Nanobody variants against the UPF0122 protein CEB3_c26340

The nanobody covered a mostly helical surface of CEB3_c26340, a UPF0122 protein from Bacillota. Leucines, aromatic rings and a proline made up much of this patch, with a few charged side chains among them. The structures and the effects on binding all came from a prediction model, so they are plausible estimates and were never measured.

Target sequence: MEKFAKMVLLADFYGPLLTEKQRAIWDLYYEQDLSLAEIAESGHTTRQAVHDLIKRTEKILADYEAKLGLVARFLAEREKVAEVDGLLNAWQPEDFREQAQWLRYSEIKRKIEDILQGLGMF

Starting nanobody: EVQLVESGGRLVRTGGSLRLSCAASGSLSGVYFNGWFRQAPGKEREVVALISSYSSNTWHADFVKGRFTISRDNAKNTVYLQMNSLKPEDTAVYYCAAKKLGATLRYWGQGTQVTVSS

Backbone model:
């Protein structure tokens, strides 16, 4: 998983546990895509201080994940549902003897796709 | 739609022990962690301990490590905070919380007062 995507997931799970200062700098850097220079100017501080706070915040989020494993579990569950969806994609209407069987299958597949969409929205 | 009810807060002497309980009800699907937080007068609310909804994995703040233990009874939908070796600085209102994915709000109980006397 690329670093940016991992940081977004860590913040989705653990962001509410950050201090106001940590959350503010995280939002400016990762969510608003401000440069270190832009953040430093607005906060009347140095680029080095901004960089150090971002790195400390990344470490704190990583420490939560090392202990709780919530992102890892979320990704594993999402992968399992995606595998089910892939298996369901192997069937076509002509694989079913009766229309009622196809309609029931189609409803199951739609429900799986709804689950995947919800998991992907994190 | 998660309802949390804390209980167990009371006055206790320095060095004493206390167990807080947090009974959860309502729509519990999607809760991914529970936690205990505390807030002393004039101070910011702080994280005390967290527990995964999916496993026995826990996290404890350094200032309580070795003294407090979070645990869960899945049959009762109840989260506990066992507090040992209590100090006057542990005096605070303790809140139980739950967090769902995809929501911006944590669900909170009403809080239970813990007072540690010398």
């Amino acid at each position: 998983m690329e670093k940016f995507a991992k940081m977004v997931l860590l913040a989705d799970f653990y962001g509410p546990l950050l201090t106001e200062k940590q959350r503010a700098i995280w939002d400016l850097y990762y969510e608003q895509d401000l440069s270190l220079a832009e953040i430093a100017e607005s906060g009347h501080t140095t680029r080095q201080a901004v960089h150090d706070l971002i790195k400390r915040t990344e470490k704190i989020l990583a420490d939560y994940e090392a202990k709780l494993g919530l992102v890892a579990r979320f990704l594993a569950e999402r992968e399992k549902v995606a595998e089910v969806d892939g298996l369901l994609n192997a069937w076509q209407p002509e694989d079913f003897r009766e229309q009622a069987q196809w309609l029931r299958y189609s409803e199951i597949k739609r429900k799986i796709e709804d689950i995947l969409q919800g998991l992907g929205m994190f | 739609e998660v309802q949390l009810v804390e209980s167990g807060g009371r006055l206790v002497r320095t060095g004493g022990s206390l167990r807080l309980s947090c009974a959860a009800s309502g729509s519990l699907s999607g809760v991914y962690f529970n936690g205990w937080f505390r807030q002393a007068p004039g101070k910011e609310r702080e994280v005390v301990a967290l527990i995964s909804s999916y496993s026995s994995n826990t996290w404890h703040a350094d200032f309580v490590k070795g003294r407090f233990t979070i645990s869960r009874d899945n049959a009762k939908n109840t989260v506990y905070l066992q507090m040992n070796s209590l100090k006057p600085e542990d005096t605070a209102v303790y809140y139980c919380a739950a967090k769902k994915l995809g929501a911006t709000l944590r669900y909170w109980g009403q809080g239970t007062q813990v007072t540690v006397s010398s």

Each mutant was built on and compared with the reference, meaning the best design up to that point. All swaps were in the binder, and they were carried forward only where stated.

Tyr54Asp replaced a CDR2 ring that lay against the target's Leu70 and Arg73. Computed binding went down sharply, and the model could not place the binder reliably. A short carboxylate was probably a poor neighbour for the leucine, even with an arginine nearby.

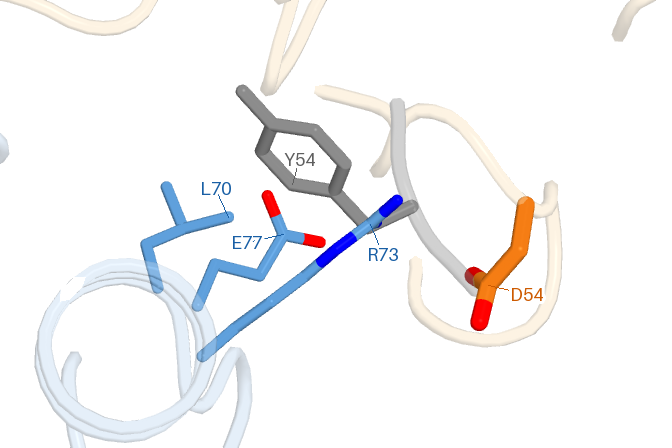
Tyr54Asp beside target Leu70, Arg73 and Glu77, with the old side chain gray, the new one orange and target residues blue. Each close-up shows one of several predicted models, with close polar atoms joined by dashes; the text goes by what most predictions agree on, which may be fewer bonds.

Ser52Asn+Leu101Phe changed a CDR2 serine that grazed target Leu68 and Leu70, and a CDR3 leucine resting on target Phe13 and Phe122. The pair sent computed binding far down. No dependable complex emerged, and the loss could not be assigned to either swap.

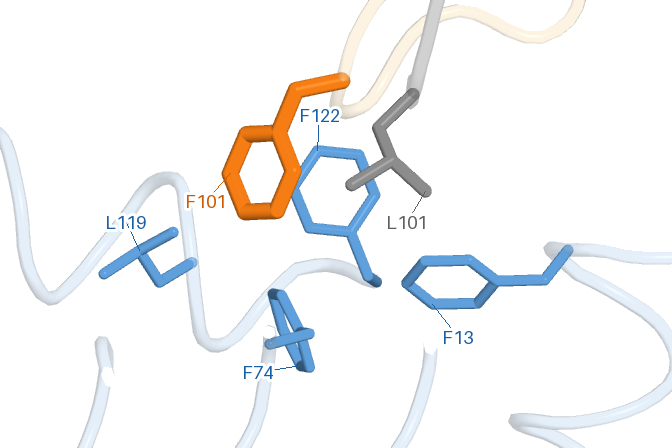
Leu101Phe laid onto the reference pose, with target Phe13, Phe74 and Phe122.

In CDR2, Trp59Phe shrank a side chain that spanned the target's Tyr64, Lys67 and Leu68. A large drop in computed binding followed, with the binder's position left uncertain. A single ring may have been too small to cover what the indole had.

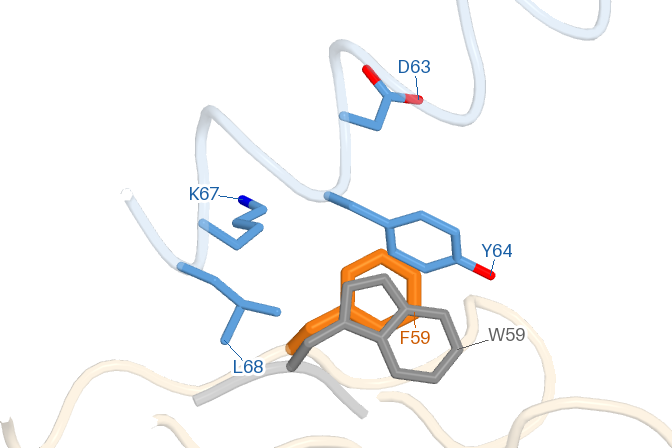
Trp59Phe with target Asp63, Tyr64, Lys67 and Leu68.

Asn57Gln lengthened a CDR2 amide that touched target Leu68. Computed binding fell steeply, and no convincing arrangement was found. The extra methylene perhaps pushed the amide too far out for a spot so close to the target helix.

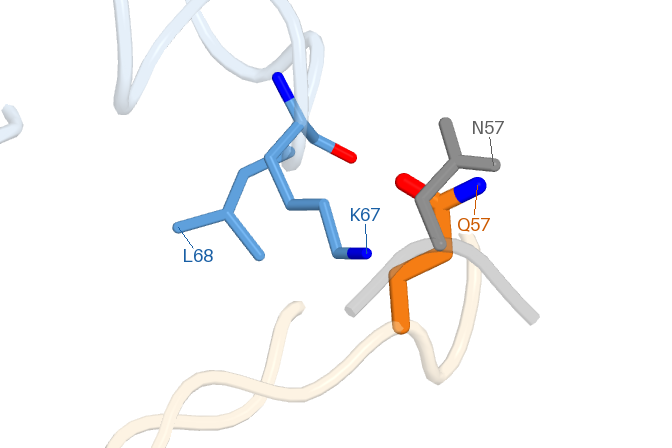
Asn57Gln next to target Lys67 and Leu68.

Phe33Ile removed a CDR1 ring seated on the target's Leu17 and Leu70. This took computed binding a long way down and left no trustworthy pose. Isoleucine, with no other change to support it, may have been unable to bridge the two leucines.

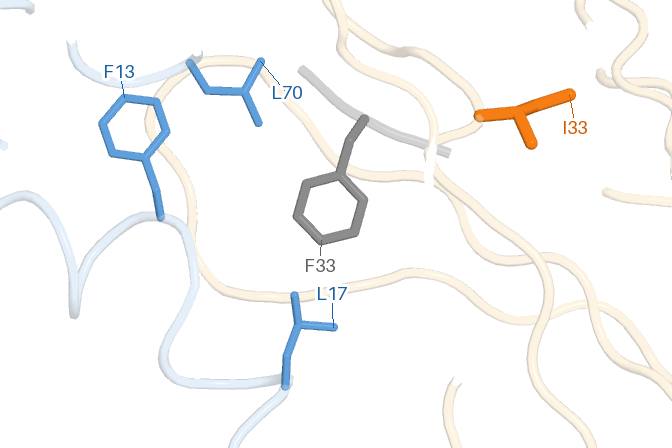
Phe33Ile laid onto the reference pose, with target Phe13, Leu17 and Leu70.

Phe33Val+Arg106Tyr replaced the same ring together with a CDR3 arginine that leaned on target Pro16 and hydrogen-bonded to its backbone. Computed binding stayed about level. Val33 reached only Leu70 on the target, Tyr106 covered target Pro16 and Leu17, and binder Tyr54 gained a backbone hydrogen bond with target Arg73. The new tyrosine possibly made up for the lost cover on Leu17, though neither swap was tested alone.

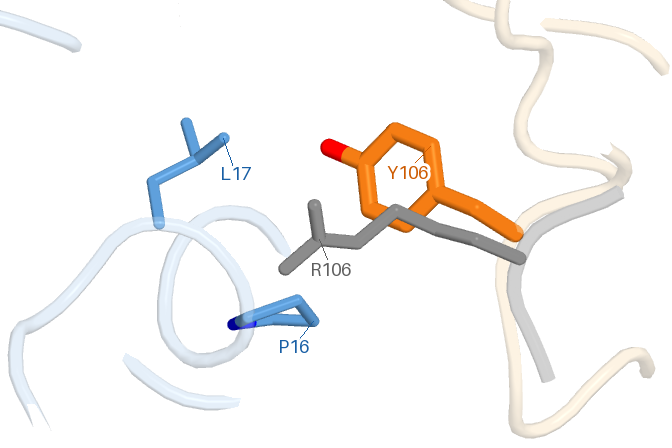
Arg106Tyr with target Pro16 and Leu17.

Ser52Arg put a long, charged side chain where the CDR2 serine had only brushed target Leu68 and Leu70. Computed binding went down heavily. Without a reliable complex the cause was uncertain, but there may have been room only for a small residue, which would also fit the earlier mutant containing Ser52Asn.

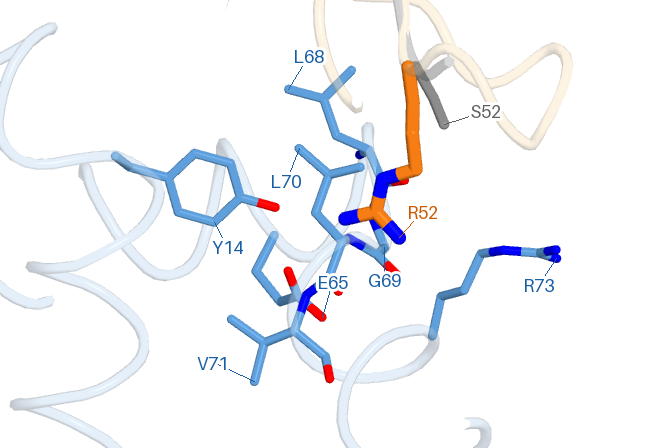
Ser52Arg laid onto the reference pose, with target residues including Tyr14, Leu68, Gly69 and Leu70.

Arg106Trp exchanged the arginine on target Pro16 for an indole. Computed binding went down, and the binder's placement became doubtful. The bulky, rigid side chain perhaps fitted poorly beside the proline.

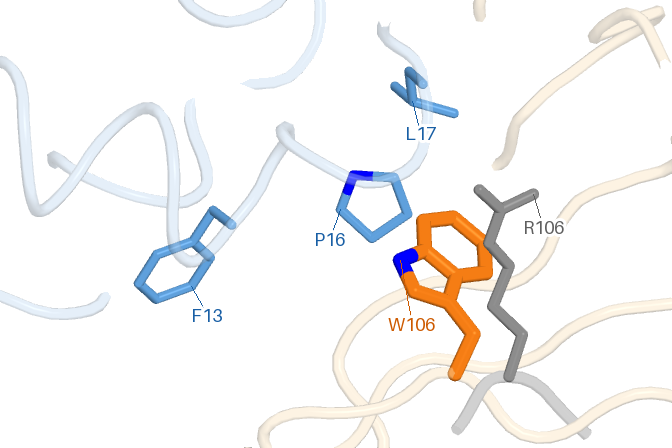
Arg106Trp near target Phe13, Pro16 and Leu17.

Tyr32Leu replaced a CDR1 tyrosine that touched target Phe13 and Leu70 and hydrogen-bonded to the target backbone at Asp12 and Phe13. Computed binding went up strongly, and this mutant became the reference. Leu32 kept only the packing against Phe13, while binder Phe33 now also reached target Tyr14. The smaller side chain probably let CDR1 settle more snugly, which outweighed the lost hydrogen bonding.

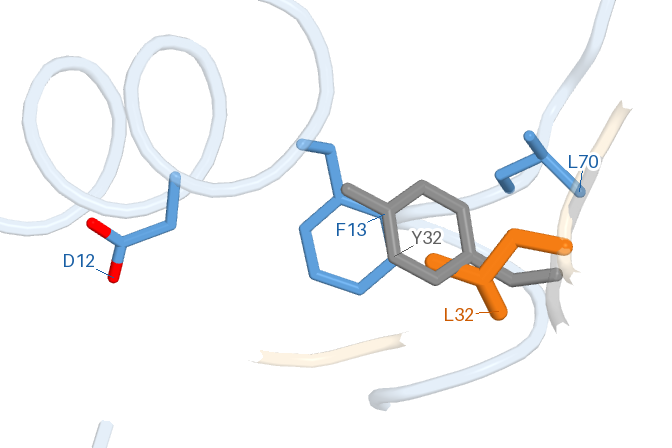
Tyr32Leu with target Asp12, Phe13 and Leu70.

Leu101Tyr changed the CDR3 leucine, which now lay among the target's Phe13, Phe74 and Phe122. There was little change in computed binding. Tyrosine met the same rings, so an aromatic side chain apparently added nothing to what leucine provided.

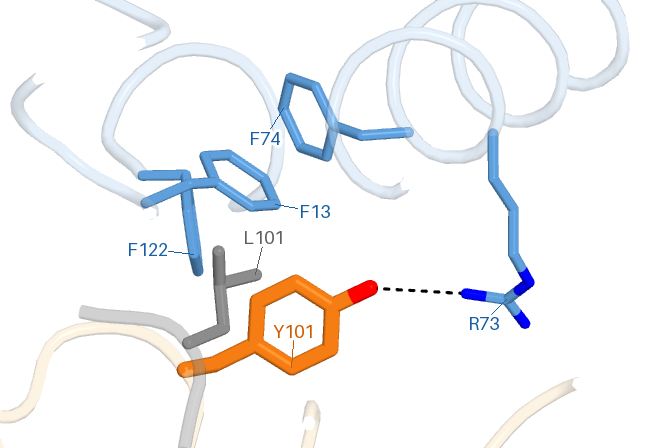
Leu101Tyr among target Phe13, Arg73, Phe74 and Phe122.

Leu105Ser+Arg106Leu altered neighbours in CDR3: the leucine lay on target Pro16, while the arginine had no lasting target contact in this reference. Computed binding rose by a wide margin, and both swaps joined Tyr32Leu in the new reference. Leu106 took over the proline, which Ser105 only skimmed, and binder Lys65 no longer sat near the like-charged target Lys67. Better placed nonpolar cover and less repulsion may both have helped, but the share of each swap was unknown.

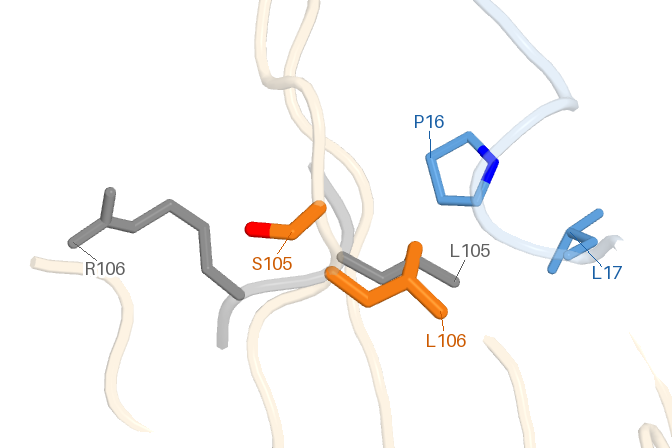
Leu105Ser+Arg106Leu beside target Pro16 and Leu17.

Tyr54Phe took the hydroxyl off the ring lying against target Leu70 and Arg73. Computed binding held steady. Phenylalanine kept the same partners, suggesting that the hydroxyl contributed little.

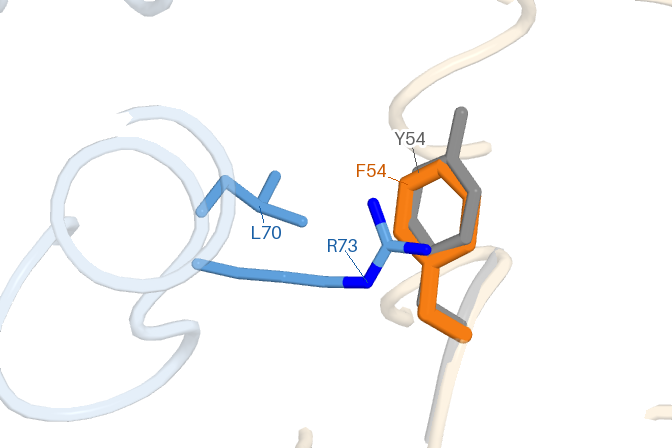
Tyr54Phe against target Leu70 and Arg73.

Asn57Thr replaced the CDR2 amide, which by now both touched target Leu68 and hydrogen-bonded to its backbone. The swap left computed binding much as it was. Threonine made only glancing contact with target Lys67 and Leu68, so the hydrogen bond seemed dispensable. Compactness may have mattered more, although glutamine had been tried on an earlier reference.

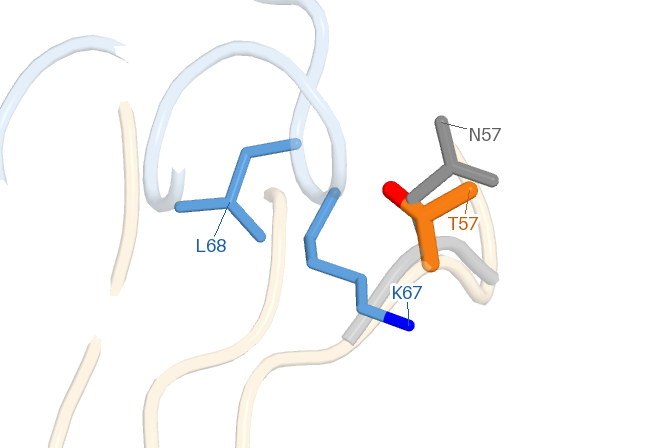
Asn57Thr next to target Lys67 and Leu68.

Leu32Ile+Tyr54Lys changed the CDR1 leucine on target Phe13 and the CDR2 tyrosine on target Leu70 and Arg73. Computed binding hardly moved. Ile32 touched both Phe13 and Leu70, and Lys54 kept only Arg73. Binder Phe33 came away from target Tyr14, as did binder Lys99 from target Phe13. Gains and losses may have cancelled, and lysine's long stem could offer packing that aspartate could not.

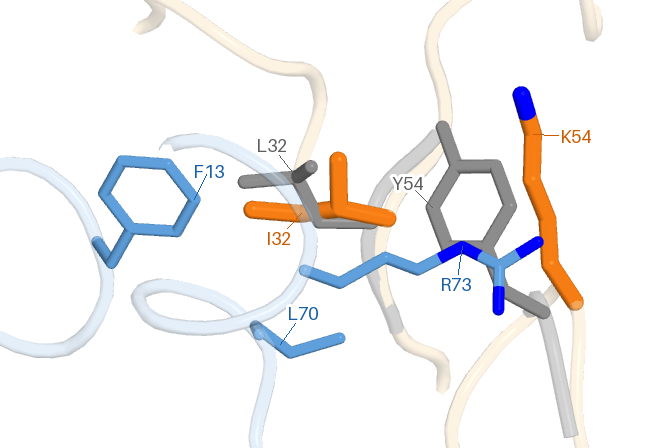
Leu32Ile+Tyr54Lys with target Phe13, Leu70 and Arg73.

Leu50His replaced a CDR2 leucine nestled among the target's Leu17, Tyr64 and Leu68. With this swap, computed binding went down. Histidine kept those neighbours and binder Phe33 gained contact with target Leu68, but binder Asn57 lost its hydrogen bond to that residue's backbone. Burying a polar ring in such greasy surroundings was the likely cost.

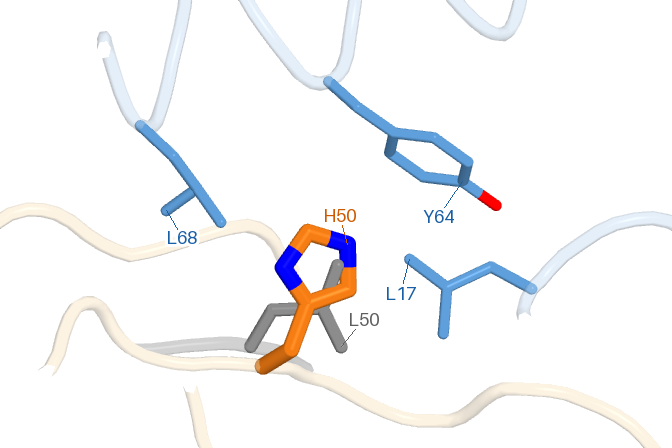
Leu50His among target Leu17, Tyr64 and Leu68.

Lys99Gly removed a CDR3 side chain that ran along target Phe13 and Pro16 and hydrogen-bonded to the backbone of target Asp12. Computed binding was essentially unchanged. Glycine made no persistent contact, binder Phe33 lost target Tyr14, and binder Leu101 lost target Phe74, while binder Leu106 gained target Leu17. The contacts did not explain why these losses were tolerated.

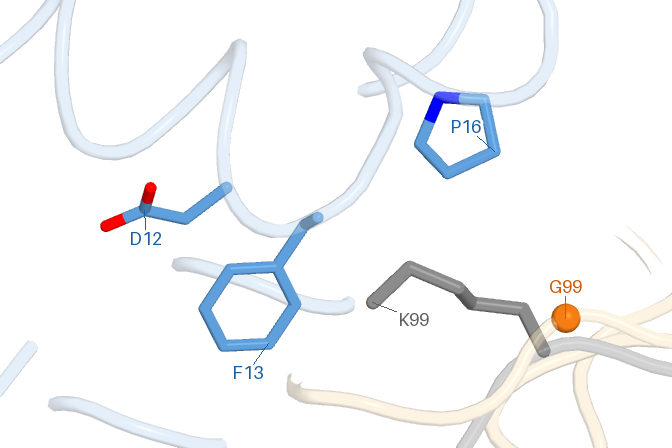
Lys99Gly with target Asp12, Phe13 and Pro16.

Leu106Met exchanged the leucine on target Pro16 for a more flexible side chain. Computed binding came out about the same. Methionine also rested on the proline, presumably giving similar nonpolar cover.

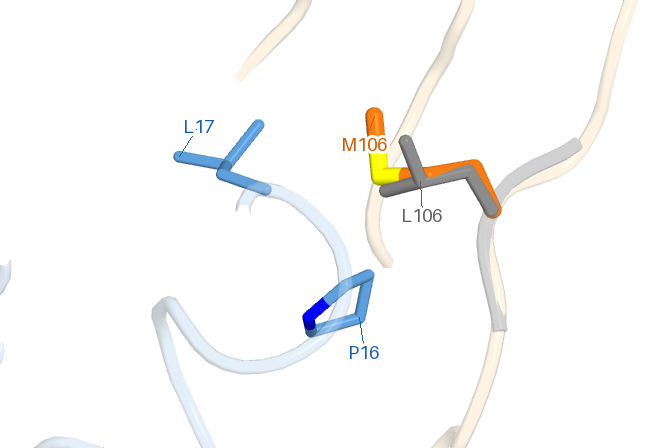
Leu106Met beside target Pro16 and Leu17.

Leu101Phe, this time alone, replaced the leucine among target Phe13, Phe74 and Phe122. It made no real difference to computed binding, and the new ring touched the same residues. This pointed toward Ser52Asn as the trouble in the earlier pair, though the reference had changed since.

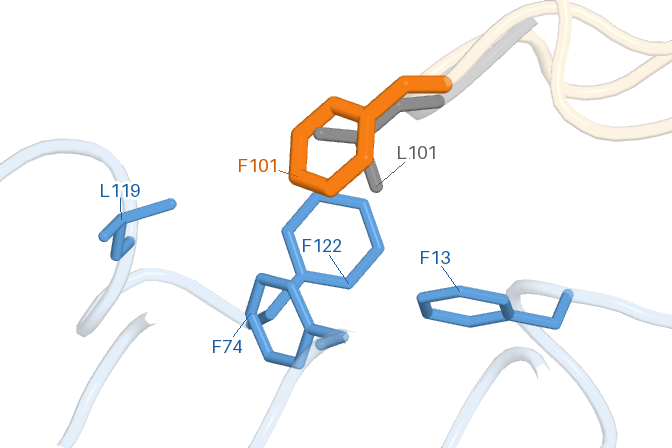
Leu101Phe among target Phe13, Phe74, Leu119 and Phe122.

Leu101Lys put a charge in place of the leucine facing that same cluster of target phenylalanines. Computed binding remained near that of the reference. Lysine made only faint contact with target Phe74, which suggested that the rest of the interface could manage without packing here.

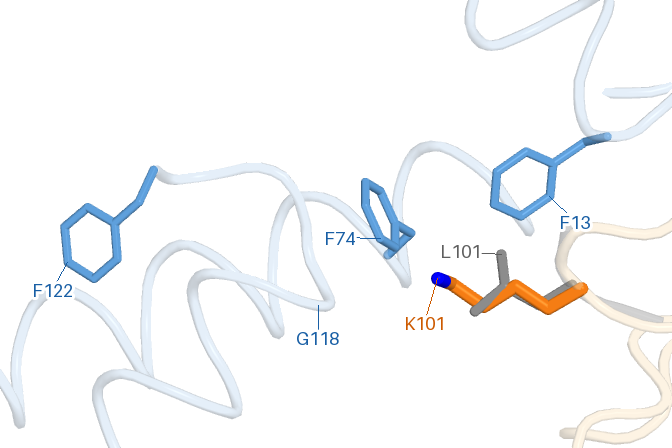
Leu101Lys near target Phe13, Phe74, Gly118 and Phe122.

The best design overall was Tyr32Leu+Leu105Ser+Arg106Leu. Its computed binding was far above that of the starting nanobody, and its interface was predicted with confidence.

Final nanobody: EVQLVESGGRLVRTGGSLRLSCAASGSLSGVLFNGWFRQAPGKEREVVALISSYSSNTWHADFVKGRFTISRDNAKNTVYLQMNSLKPEDTAVYYCAAKKLGATSLYWGQGTQVTVSS

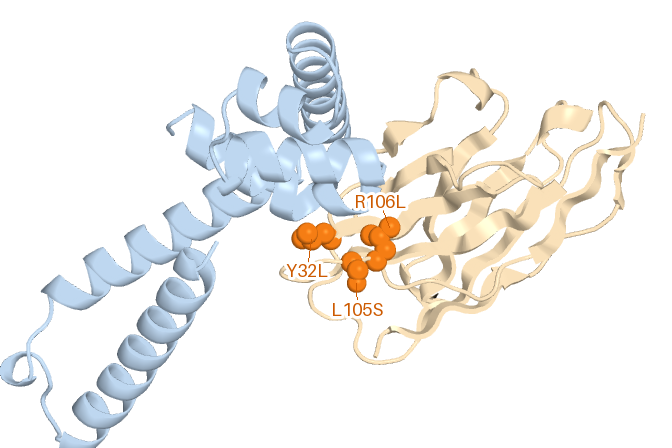
The whole final complex, with the target pale blue, the binder pale orange and the side chains changed by Tyr32Leu+Leu105Ser+Arg106Leu as orange spheres.

Taken together, the predictions favored well-fitted nonpolar cover over the target's Phe13, Pro16, Leu17, Tyr64, Leu68 and Leu70. The binder's CDR2 appeared to carry much of the interface, with leucine at 50, a small residue at 52, an aromatic ring at 54 (lysine was tolerated in a pair), a compact residue at 57 and tryptophan at 59. In CDR1, they favored a medium aliphatic side chain at 32 and phenylalanine at 33, where valine was tolerated alongside Arg106Tyr. In CDR3, they favored leucine or methionine at 106 together with serine at 105, while 99 and 101 were permissive despite their contacts. The binder choices to avoid were histidine at 50, larger residues at 52, aspartate at 54, glutamine at 57, a smaller ring at 59, isoleucine on its own at 33 and tryptophan at 106.